# Mutating a nanobody against an EthD family reductase

The target was an EthD family reductase from a Chloroflexota bacterium.

Target sequence: MPPWDVACYNCGRWRQRRQAWHCNCSDKLTGGRRMVKEMVLVKRKPGLSREEFIRQYEEVMAPLMLKHCPGIKKYARNYVRTKLMAPPGMEELEFDCITEVWYESKEAFKAFAEFAMSDQGKVIFDTEETFMDTSKTIAVLMEEKVT

Starting nanobody, numbered sequentially along the chain: QVQLQESGGGLVMTGGSLRLSCAVSGRTDSIGIMAWFRQAPGKEREFVSGMNLNIDVTYSADSVKDRFTISRDKTKNTVYLQMNSLKPEDTAVYYCAAGKLTYKSRAGREETYDYWGQGTQVTVSS

A model of the two together, with the target as the first chain:
């Protein structure tokens, strides 16, 4: 039986092949299993209710994103419920949603970025303008560390 | 506060190659997108190729996609347009453009770009 409990710790994934045990963490870390994570801070369009903002995001924007970016592995819209704390002078948050997107690879992220910057990507921008304050939208790529 | 200077234009025969350069100077820390546009005599200025500088993603117009390549050298603060298999219809003044990258930015739209170079002439002869 493989010494499974002490196998590869670096990638967090285990692979069994017949009676031989194999972990190739360097290949898995450098191969097509390296995901890209994006986070987007989204403020709702002025005058839009929280409920209508959520409805537009869930019913219109999210399906549109999945249609045009097949390389999304996980797509989470985290709507702010309760502000726990903020410094003085920052009583109003500059976002109503923190959106997280996991792309299956750097190539998948790049392909969508190219689409979004093209004329065919106009549909994404036009849809965002219906429910987001794009003057306050911030998108970042993450170097994620987990415990 | 940002200056763009194109160079590398000139006369070239059909089927030839040329590399344009765009040197960027001034306060460049807010520049996130750059592009090449061109304007032929009697025509409107049109998008050629562009680059998101934060992630090195490029986009080119379909008419030049297989022949032209945008690239950059971060150490020289310079963007290039490699033009191969040139045709007489590529004859134009080529402009370098730069702008801030926002969620509204589109590589093919002139409104994306806040700064423009003076242009460099490319002439492709038979």
């Amino acid at each position: 039986m493989p010494p499974w409990d002490v196998a590869c710790y670096n990638c967090g994934r285990w692979r069994q092949r017949r009676q031989a045990w194999h972990c190739n963490c360097s290949d898995k870390l450098t191969g097509g299993r390296r995901m890209v994570k994006e986070m987007v801070l989204v403020k709702r369009k002025p005058g839009l209710s929280r409920e209508e903002f959520i409805r537009q995001y869930e019913e219109v924007m999210a399906p549109l994103m999945l249609k045009h970016c097949p390389g999304i592995k996980k797509y989470a819209r985290n709507y702010v419920r309760t502000k726990l704390m903020a410094p003085p002078g920052m009583e109003e948050l500059e976002f109503d949603c923190i959106t997280e997107v996991w792309y299956e690879s750097k190539e998948a992220f790049k392909a969508f970025a190219e689409f979004a910057m093209s004329d065919q990507g106009k549909v994404i921008f036009d849809t965002e303008e219906t429910f987001m304050d794009t003057s306050k939208t911030i998108a970042v790529l993450m170097e994620e560390k987990v415990t | 506060q940002v200056q763009l200077q194109e160079s590398g234009g000139g006369l070239v025969m059909t089927g030839g190659s040329l590399r344009l350069s765009c040197a960027v100077s001034g306060r460049t820390d807010s520049i996130g997108i750059m592009a090449w546009f061109r304007q032929a005599p009697g025509k409107e200025r049109e998008f050629v190729s562009g680059m998101n500088l934060n992630i090195d993603v490029t986009y080119s117009a379909d008419s030049v996609k297989d022949r032209f390549t945008i690239s950059r050298d971060k150490t020289k603060n310079t963007v290039y347009l490699q033009m191969n298999s040139l045709k007489p219809e590529d004859t134009a003044v080529y402009y370098c453009a730069a702008g801030k990258l926002t969620y509204k930015s589109r590589a093919g739209r002139e409104e994306t770009y806040d700064y423009w170079g003076q242009g460099t002439q490319v002439t492709v002869s038979s």

Nothing was measured in the laboratory: all structures and outcomes were computed.

## 1. Y103H+K104G

In the binder's CDR3, Y103 lay against target E128 and T137 and hydrogen-bonded to E128, while K104 rested on target F125 and T134. Predicted affinity rose with the double mutation, and this mutant became the working design. H103 kept the hydrogen bond and took over the contacts with F125 and T134, leaving G104 just grazing F125. Removing the lysine may have made room for the smaller ring, although neither mutation was tested alone.

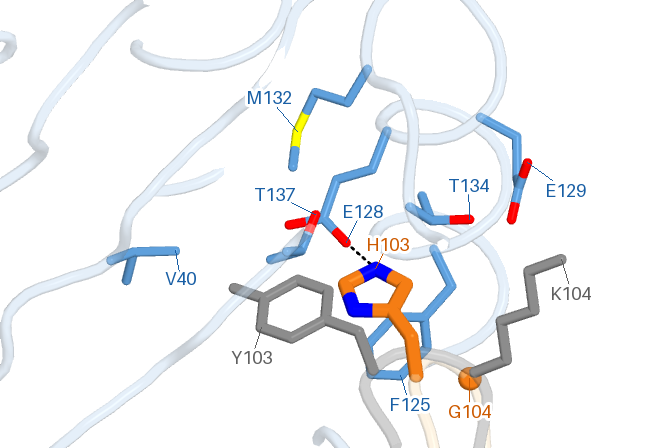
Y103H+K104G near target F125, E128, T134 and T137, with old side chains in gray, new ones in orange and target residues in blue. The close-ups each come from a single predicted structure, whose polar contacts are dashed; only those that persist from model to model count as bonds in the text.

## 2. V57F

V57 in CDR2 sat against the target's helical residues K110, A113 and E114. The phenylalanine mutant ranked worse than the working design and was dropped. Its ring touched target K106, F109, K110 and A113 but not E114, and binder Y59 lost contact with target S118. The added bulk probably shifted how CDR2 lay along the helix.

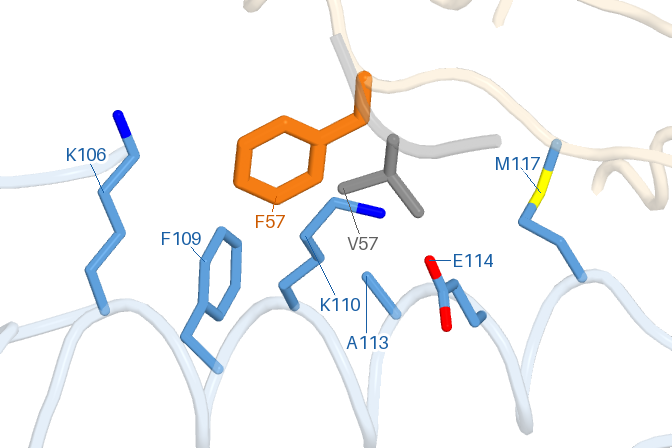
V57F beside target K106, F109, K110, A113 and E114.

## 3. A107F

A107 in CDR3 formed a backbone-to-backbone hydrogen bond with target M117. Phenylalanine was predicted to boost binding and joined the working design. The backbone bond survived, the new ring lay against M117, and binder I55 gained a hydrogen bond from its backbone to target K110. Methionine's flexible, sulfur-containing side chain pairs well with aromatic rings, which likely contributed to the gain.

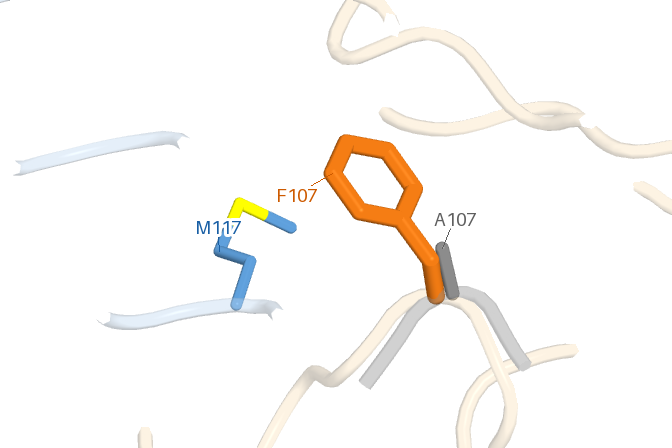
A107F beside target M117.

## 4. T58F

T58 in CDR2 only brushed target E114. Predicted binding was essentially unchanged with phenylalanine, so threonine stayed. F58 made the same marginal contact, suggesting that the ring had little target surface within reach.

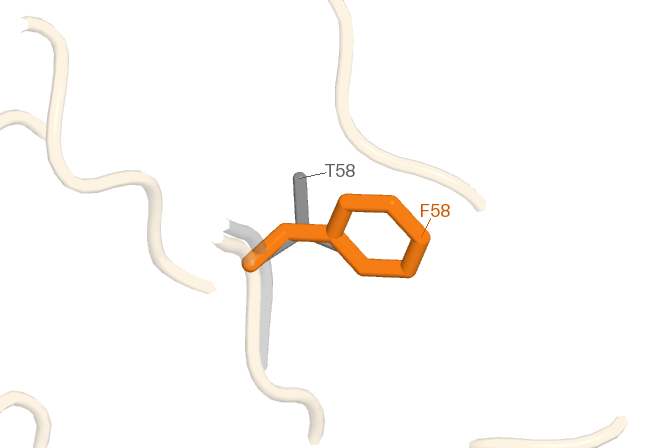
T58F, with no target residue close enough to be drawn.

## 5. H103N

In the working design, H103 touched target F125, E128 and T134 and hydrogen-bonded to E128. The asparagine mutant ranked better and was carried forward. N103 nestled against F125, T134 and T137, keeping the bond to E128 and adding one to T137. A compact amide that can both donate and accept hydrogen bonds seemed to suit this partly polar patch better than a ring.

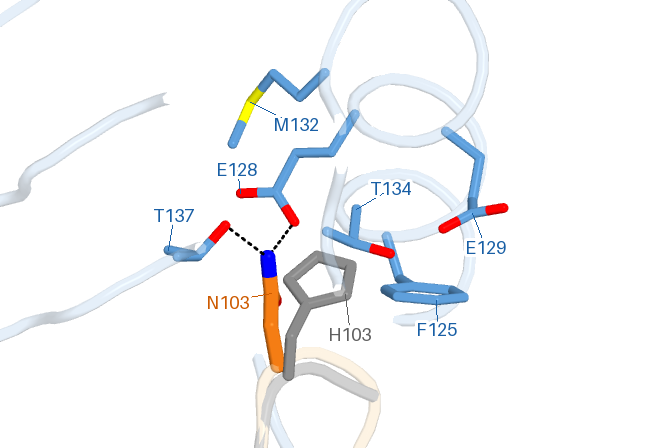
H103N among target F125, E128, T134 and T137.

## 6. L101F

L101 in CDR3 leaned on target M117. Predicted affinity fell sharply with phenylalanine, and leucine was retained. F101 still touched M117, so the contacts did not explain the drop. A broad, rigid ring may have fitted poorly among the other binder side chains around the methionine.

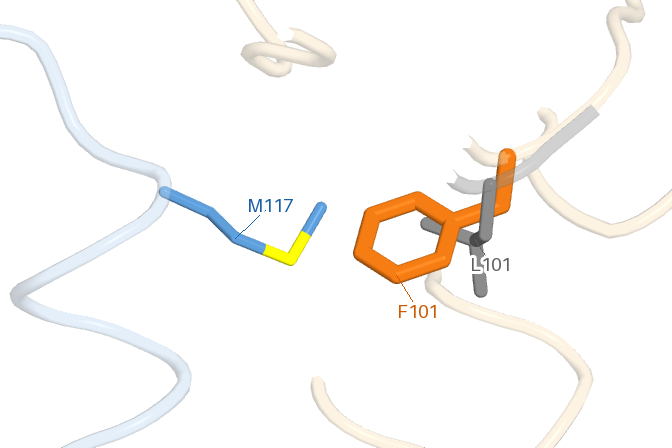
L101F beside target M117.

## 7. N52Y

N52 met target M117 from CDR2. The tyrosine mutant ranked far worse and was set aside. Y52 remained against M117, but binder N103 lost its hydrogen bond to target T137. That change in another loop suggested that the larger side chain had nudged the whole binder out of position.

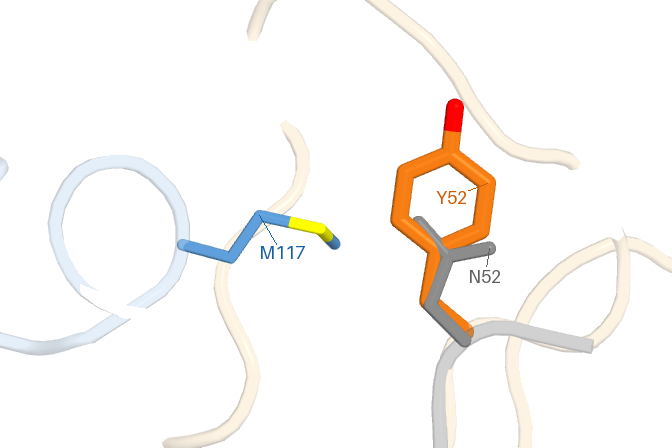
N52Y beside target M117.

## 8. R106K

R106 in CDR3 lay along target M117 and K122. Predicted binding was greatly reduced by lysine, so arginine stayed. The lysine kept the M117 contact and hydrogen-bonded to the backbone of target A116, but no longer rested on K122. Positive charge alone was evidently insufficient; arginine's reach and flat guanidinium group may have fitted this surface better.

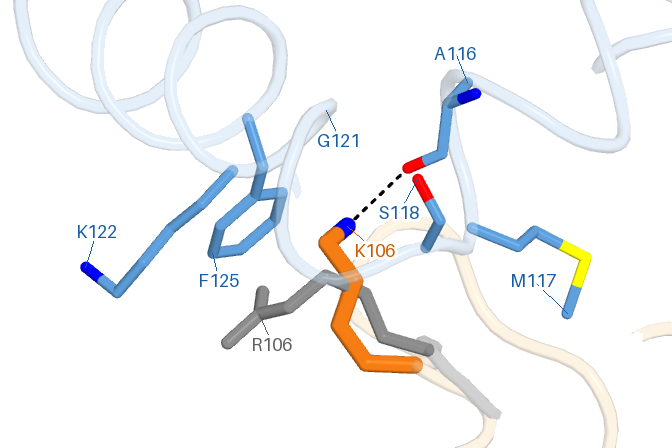
R106K near target A116, M117 and K122.

## 9. V57D+F107V

Binder V57 touched target K110 and E114, while F107 held target M117 through both its ring and its backbone. This mutant ranked far worse and was discarded. No reliable bound arrangement was predicted, so its contacts could not be read. Aspartate might have been repelled by E114, and valine might have covered less of M117, but their effects could not be separated.

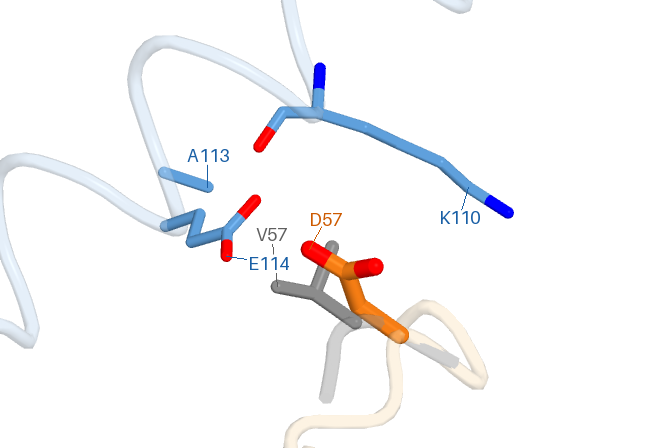
V57D near target K110, A113 and E114.

## 10. Y59Q+N103Y

Y59 in CDR2 rested on target E114 and S118, and N103 hydrogen-bonded to target E128 and T137 beside F125 and T134. Together the mutations were expected to hurt binding, and neither was kept. Q59 touched S118 and bonded to the E114 backbone. Y103 kept the E128 bond and reached target M132, but gave up the T137 bond and the F125 contact. Binder L101 also came away from target M117. The result fitted a preference for asparagine at 103, though Y59Q may have contributed.

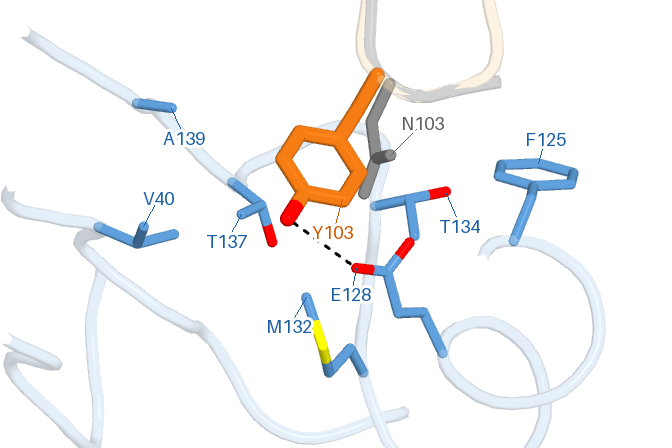
N103Y among target F125, E128, M132, T134 and T137.

## 11. G104R+S105L

In CDR3, G104 lightly touched target F125, and S105 skimmed target M117. Predicted affinity fell steeply, leaving the working design as it was. R104 formed a salt bridge with target E129, while L105 stayed at the fringe of M117. Binder V57 gained contact with target A113, but L101 lost M117. Binder N103 bonded to the backbone of target T134 while losing its E128 bond and F125 contact. The new interactions apparently could not repay the disturbance that the bulkier pair caused in CDR3.

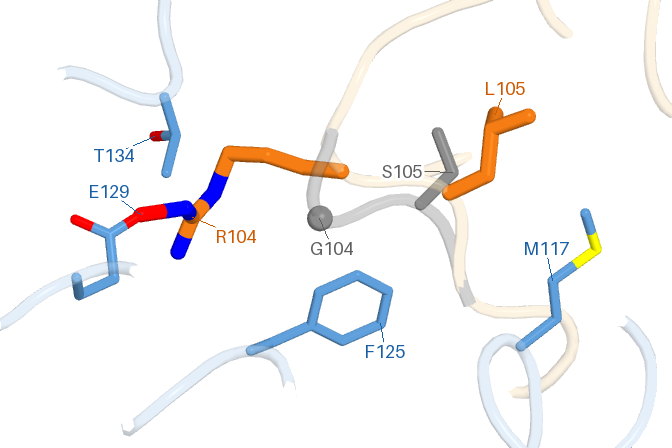
G104R+S105L near target M117, F125, E129 and T134.

## 12. Y59F+S105V

Binder Y59 lay against target E114 and S118, and S105 made only glancing contact with target M117. The pair was predicted to diminish binding greatly and was not adopted. Both new residues kept the old contacts, while binder R106 gained a salt bridge with target D119 and L101 lost its hold on M117. A branched valine may have strained CDR3, or the tyrosine hydroxyl may have mattered; the contacts did not settle which.

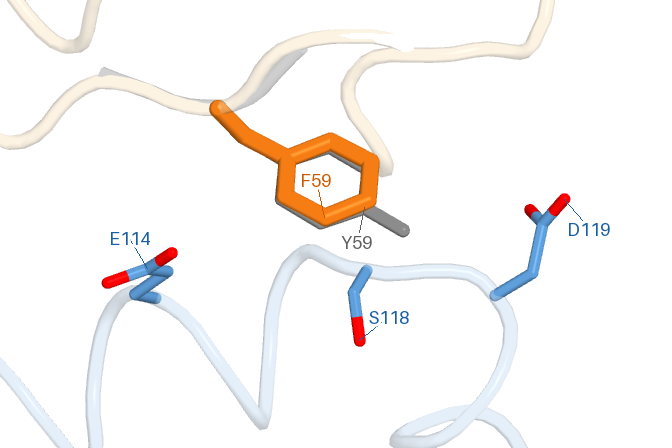
Y59F near target E114, S118 and D119.

## 13. T58P

Binder T58 sat at the edge of the interface, scarcely reaching target E114. The proline mutant ranked about the same, and threonine remained. P58 was just as peripheral. With both proline and phenylalanine tolerated, this side chain seemed to contribute little.

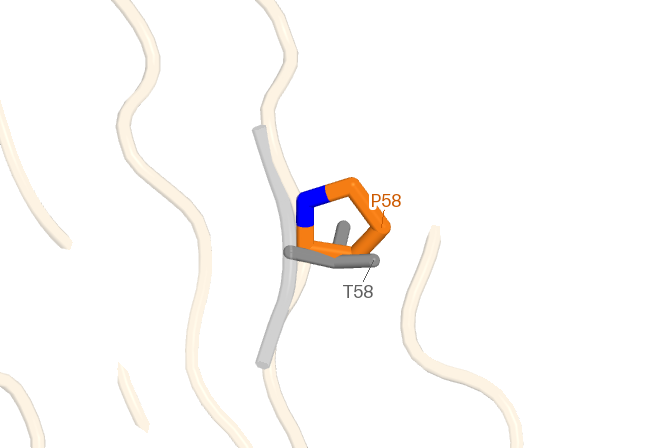
T58P, with no target residue near enough to be shown.

## 14. N103V+R106I

Binder N103 hydrogen-bonded to target E128 and T137, and R106 contacted target M117 and K122. Predicted binding was reduced, so both mutations were dropped. V103 still sat against target F125, T134 and T137, but its nonpolar side chain could form neither bond. I106 touched target M117, S118, D119 and K122, and binder V57 picked up target A113. The lost hydrogen bonds plausibly outweighed the broader contact, although removing arginine could also have been costly.

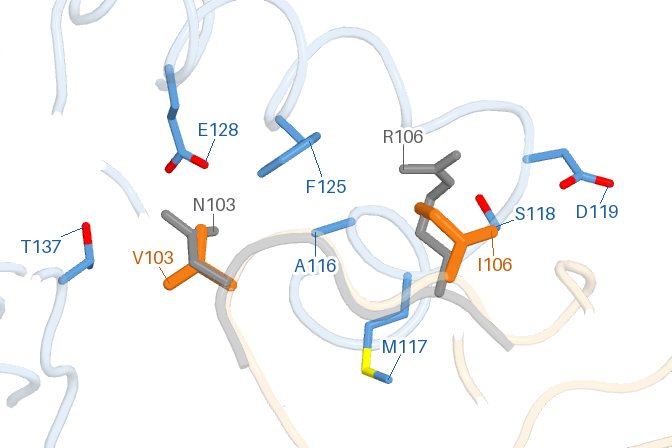
N103V+R106I near target M117, S118, D119, F125, E128 and T137.

## 15. I33R

I33 in CDR1 pressed against target M117. Arginine was expected to hurt binding badly and was rejected. R33 hardly reached M117, and binder N103 lost both its packing and its hydrogen bond with target T137. A long, charged side chain was probably a poor substitute for compact hydrophobic surface beside the methionine.

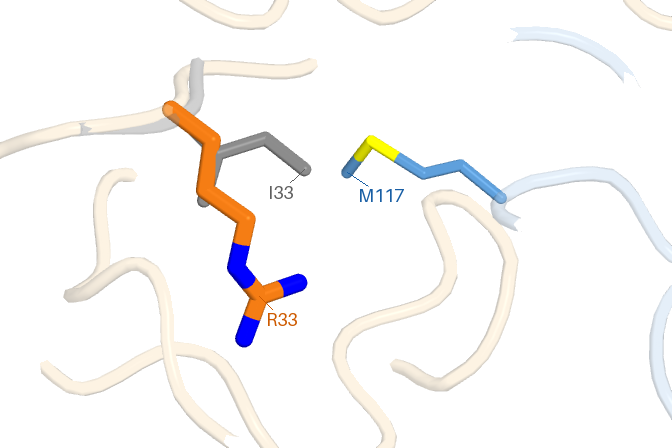
I33R beside target M117.

## 16. S105D

S105 in CDR3 had only a faint contact with target M117. With aspartate, predicted affinity fell, and serine was kept. D105 made no closer contact, while binder N103 lost its hydrogen bond to target E128. The added negative charge may have unsettled the loop or been unwelcome near the target's acidic residues.

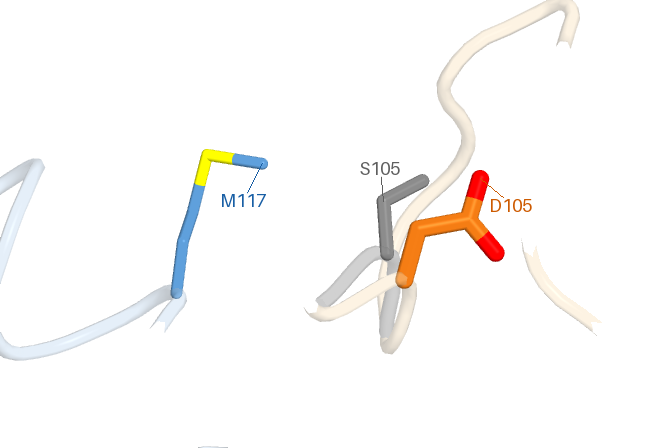
S105D beside target M117.

## 17. I55Y

I55 in CDR2 sat against target F109, with its backbone hydrogen-bonded to target K110. The tyrosine mutant ranked far worse and was not carried forward. Y55 kept F109 and reached target L141, and binder V57 gained target A113. However, the K110 bond disappeared, as did the bond from binder N103 to target T137. Accommodating the longer ring likely displaced the binder.

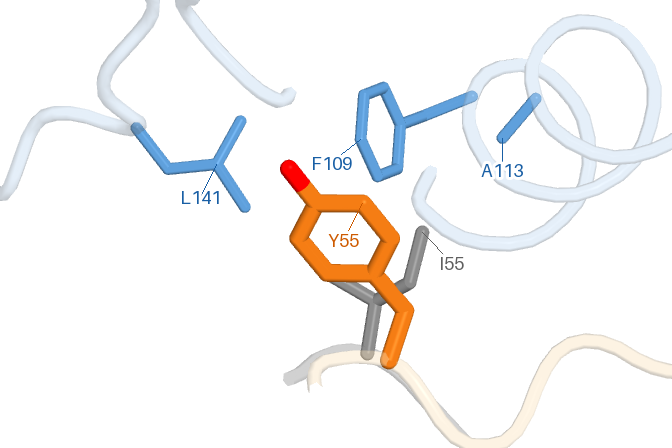
I55Y near target F109, A113 and L141.

## The final design and what the predictions favored

The best design was mutant 5, carrying Y103N+K104G+A107F relative to the starting nanobody. It ranked far better than the start, and its interface was predicted with confidence.

Final sequence: QVQLQESGGGLVMTGGSLRLSCAVSGRTDSIGIMAWFRQAPGKEREFVSGMNLNIDVTYSADSVKDRFTISRDKTKNTVYLQMNSLKPEDTAVYYCAAGKLTNGSRFGREETYDYWGQGTQVTVSS

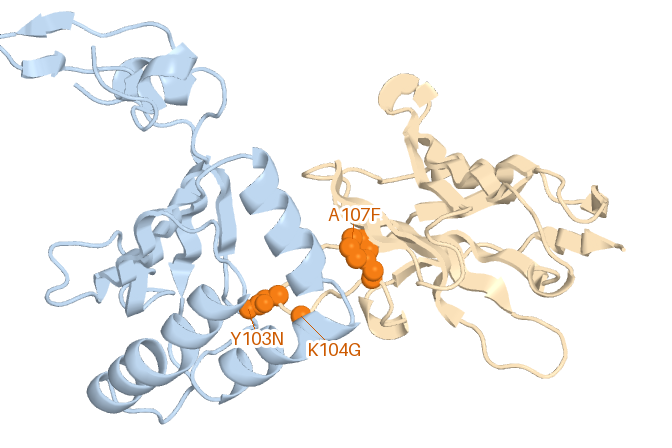
The final complex, with the target in pale blue, the binder in pale orange and side chains that differ from the start as orange spheres.

The predictions favored a binder that closely surrounded target M117, using I33, N52, L101, R106 and F107 from all three CDRs. An aromatic ring helped at 107, where it added packing to an existing backbone bond. The other positions favored what they already had: aliphatic side chains at 33 and 101, a small amide at 52, and arginine over lysine at 106.

At the target patch formed by F125, E128, T134 and T137, the preferred residue was asparagine at binder position 103, compact and able to hydrogen-bond to both E128 and T137. Small, uncharged G104 and S105 accompanied it, although glycine's contribution was never isolated. Along the target stretch from F109 to S118, the predictions favored modest, branched hydrophobic residues at binder positions 55 and 57. Tyrosine remained at 59, where replacements were tried only alongside other mutations, and position 58 was indifferent to those tested.

The changes to avoid, by these predictions, were aromatic bulk at binder positions 52, 55, 57 and 101, arginine at 33 and aspartate at 105. Mutants that gained a salt bridge or wider contact still ranked worse when they also loosened the packing around target M117 or broke the hydrogen bonds of binder N103.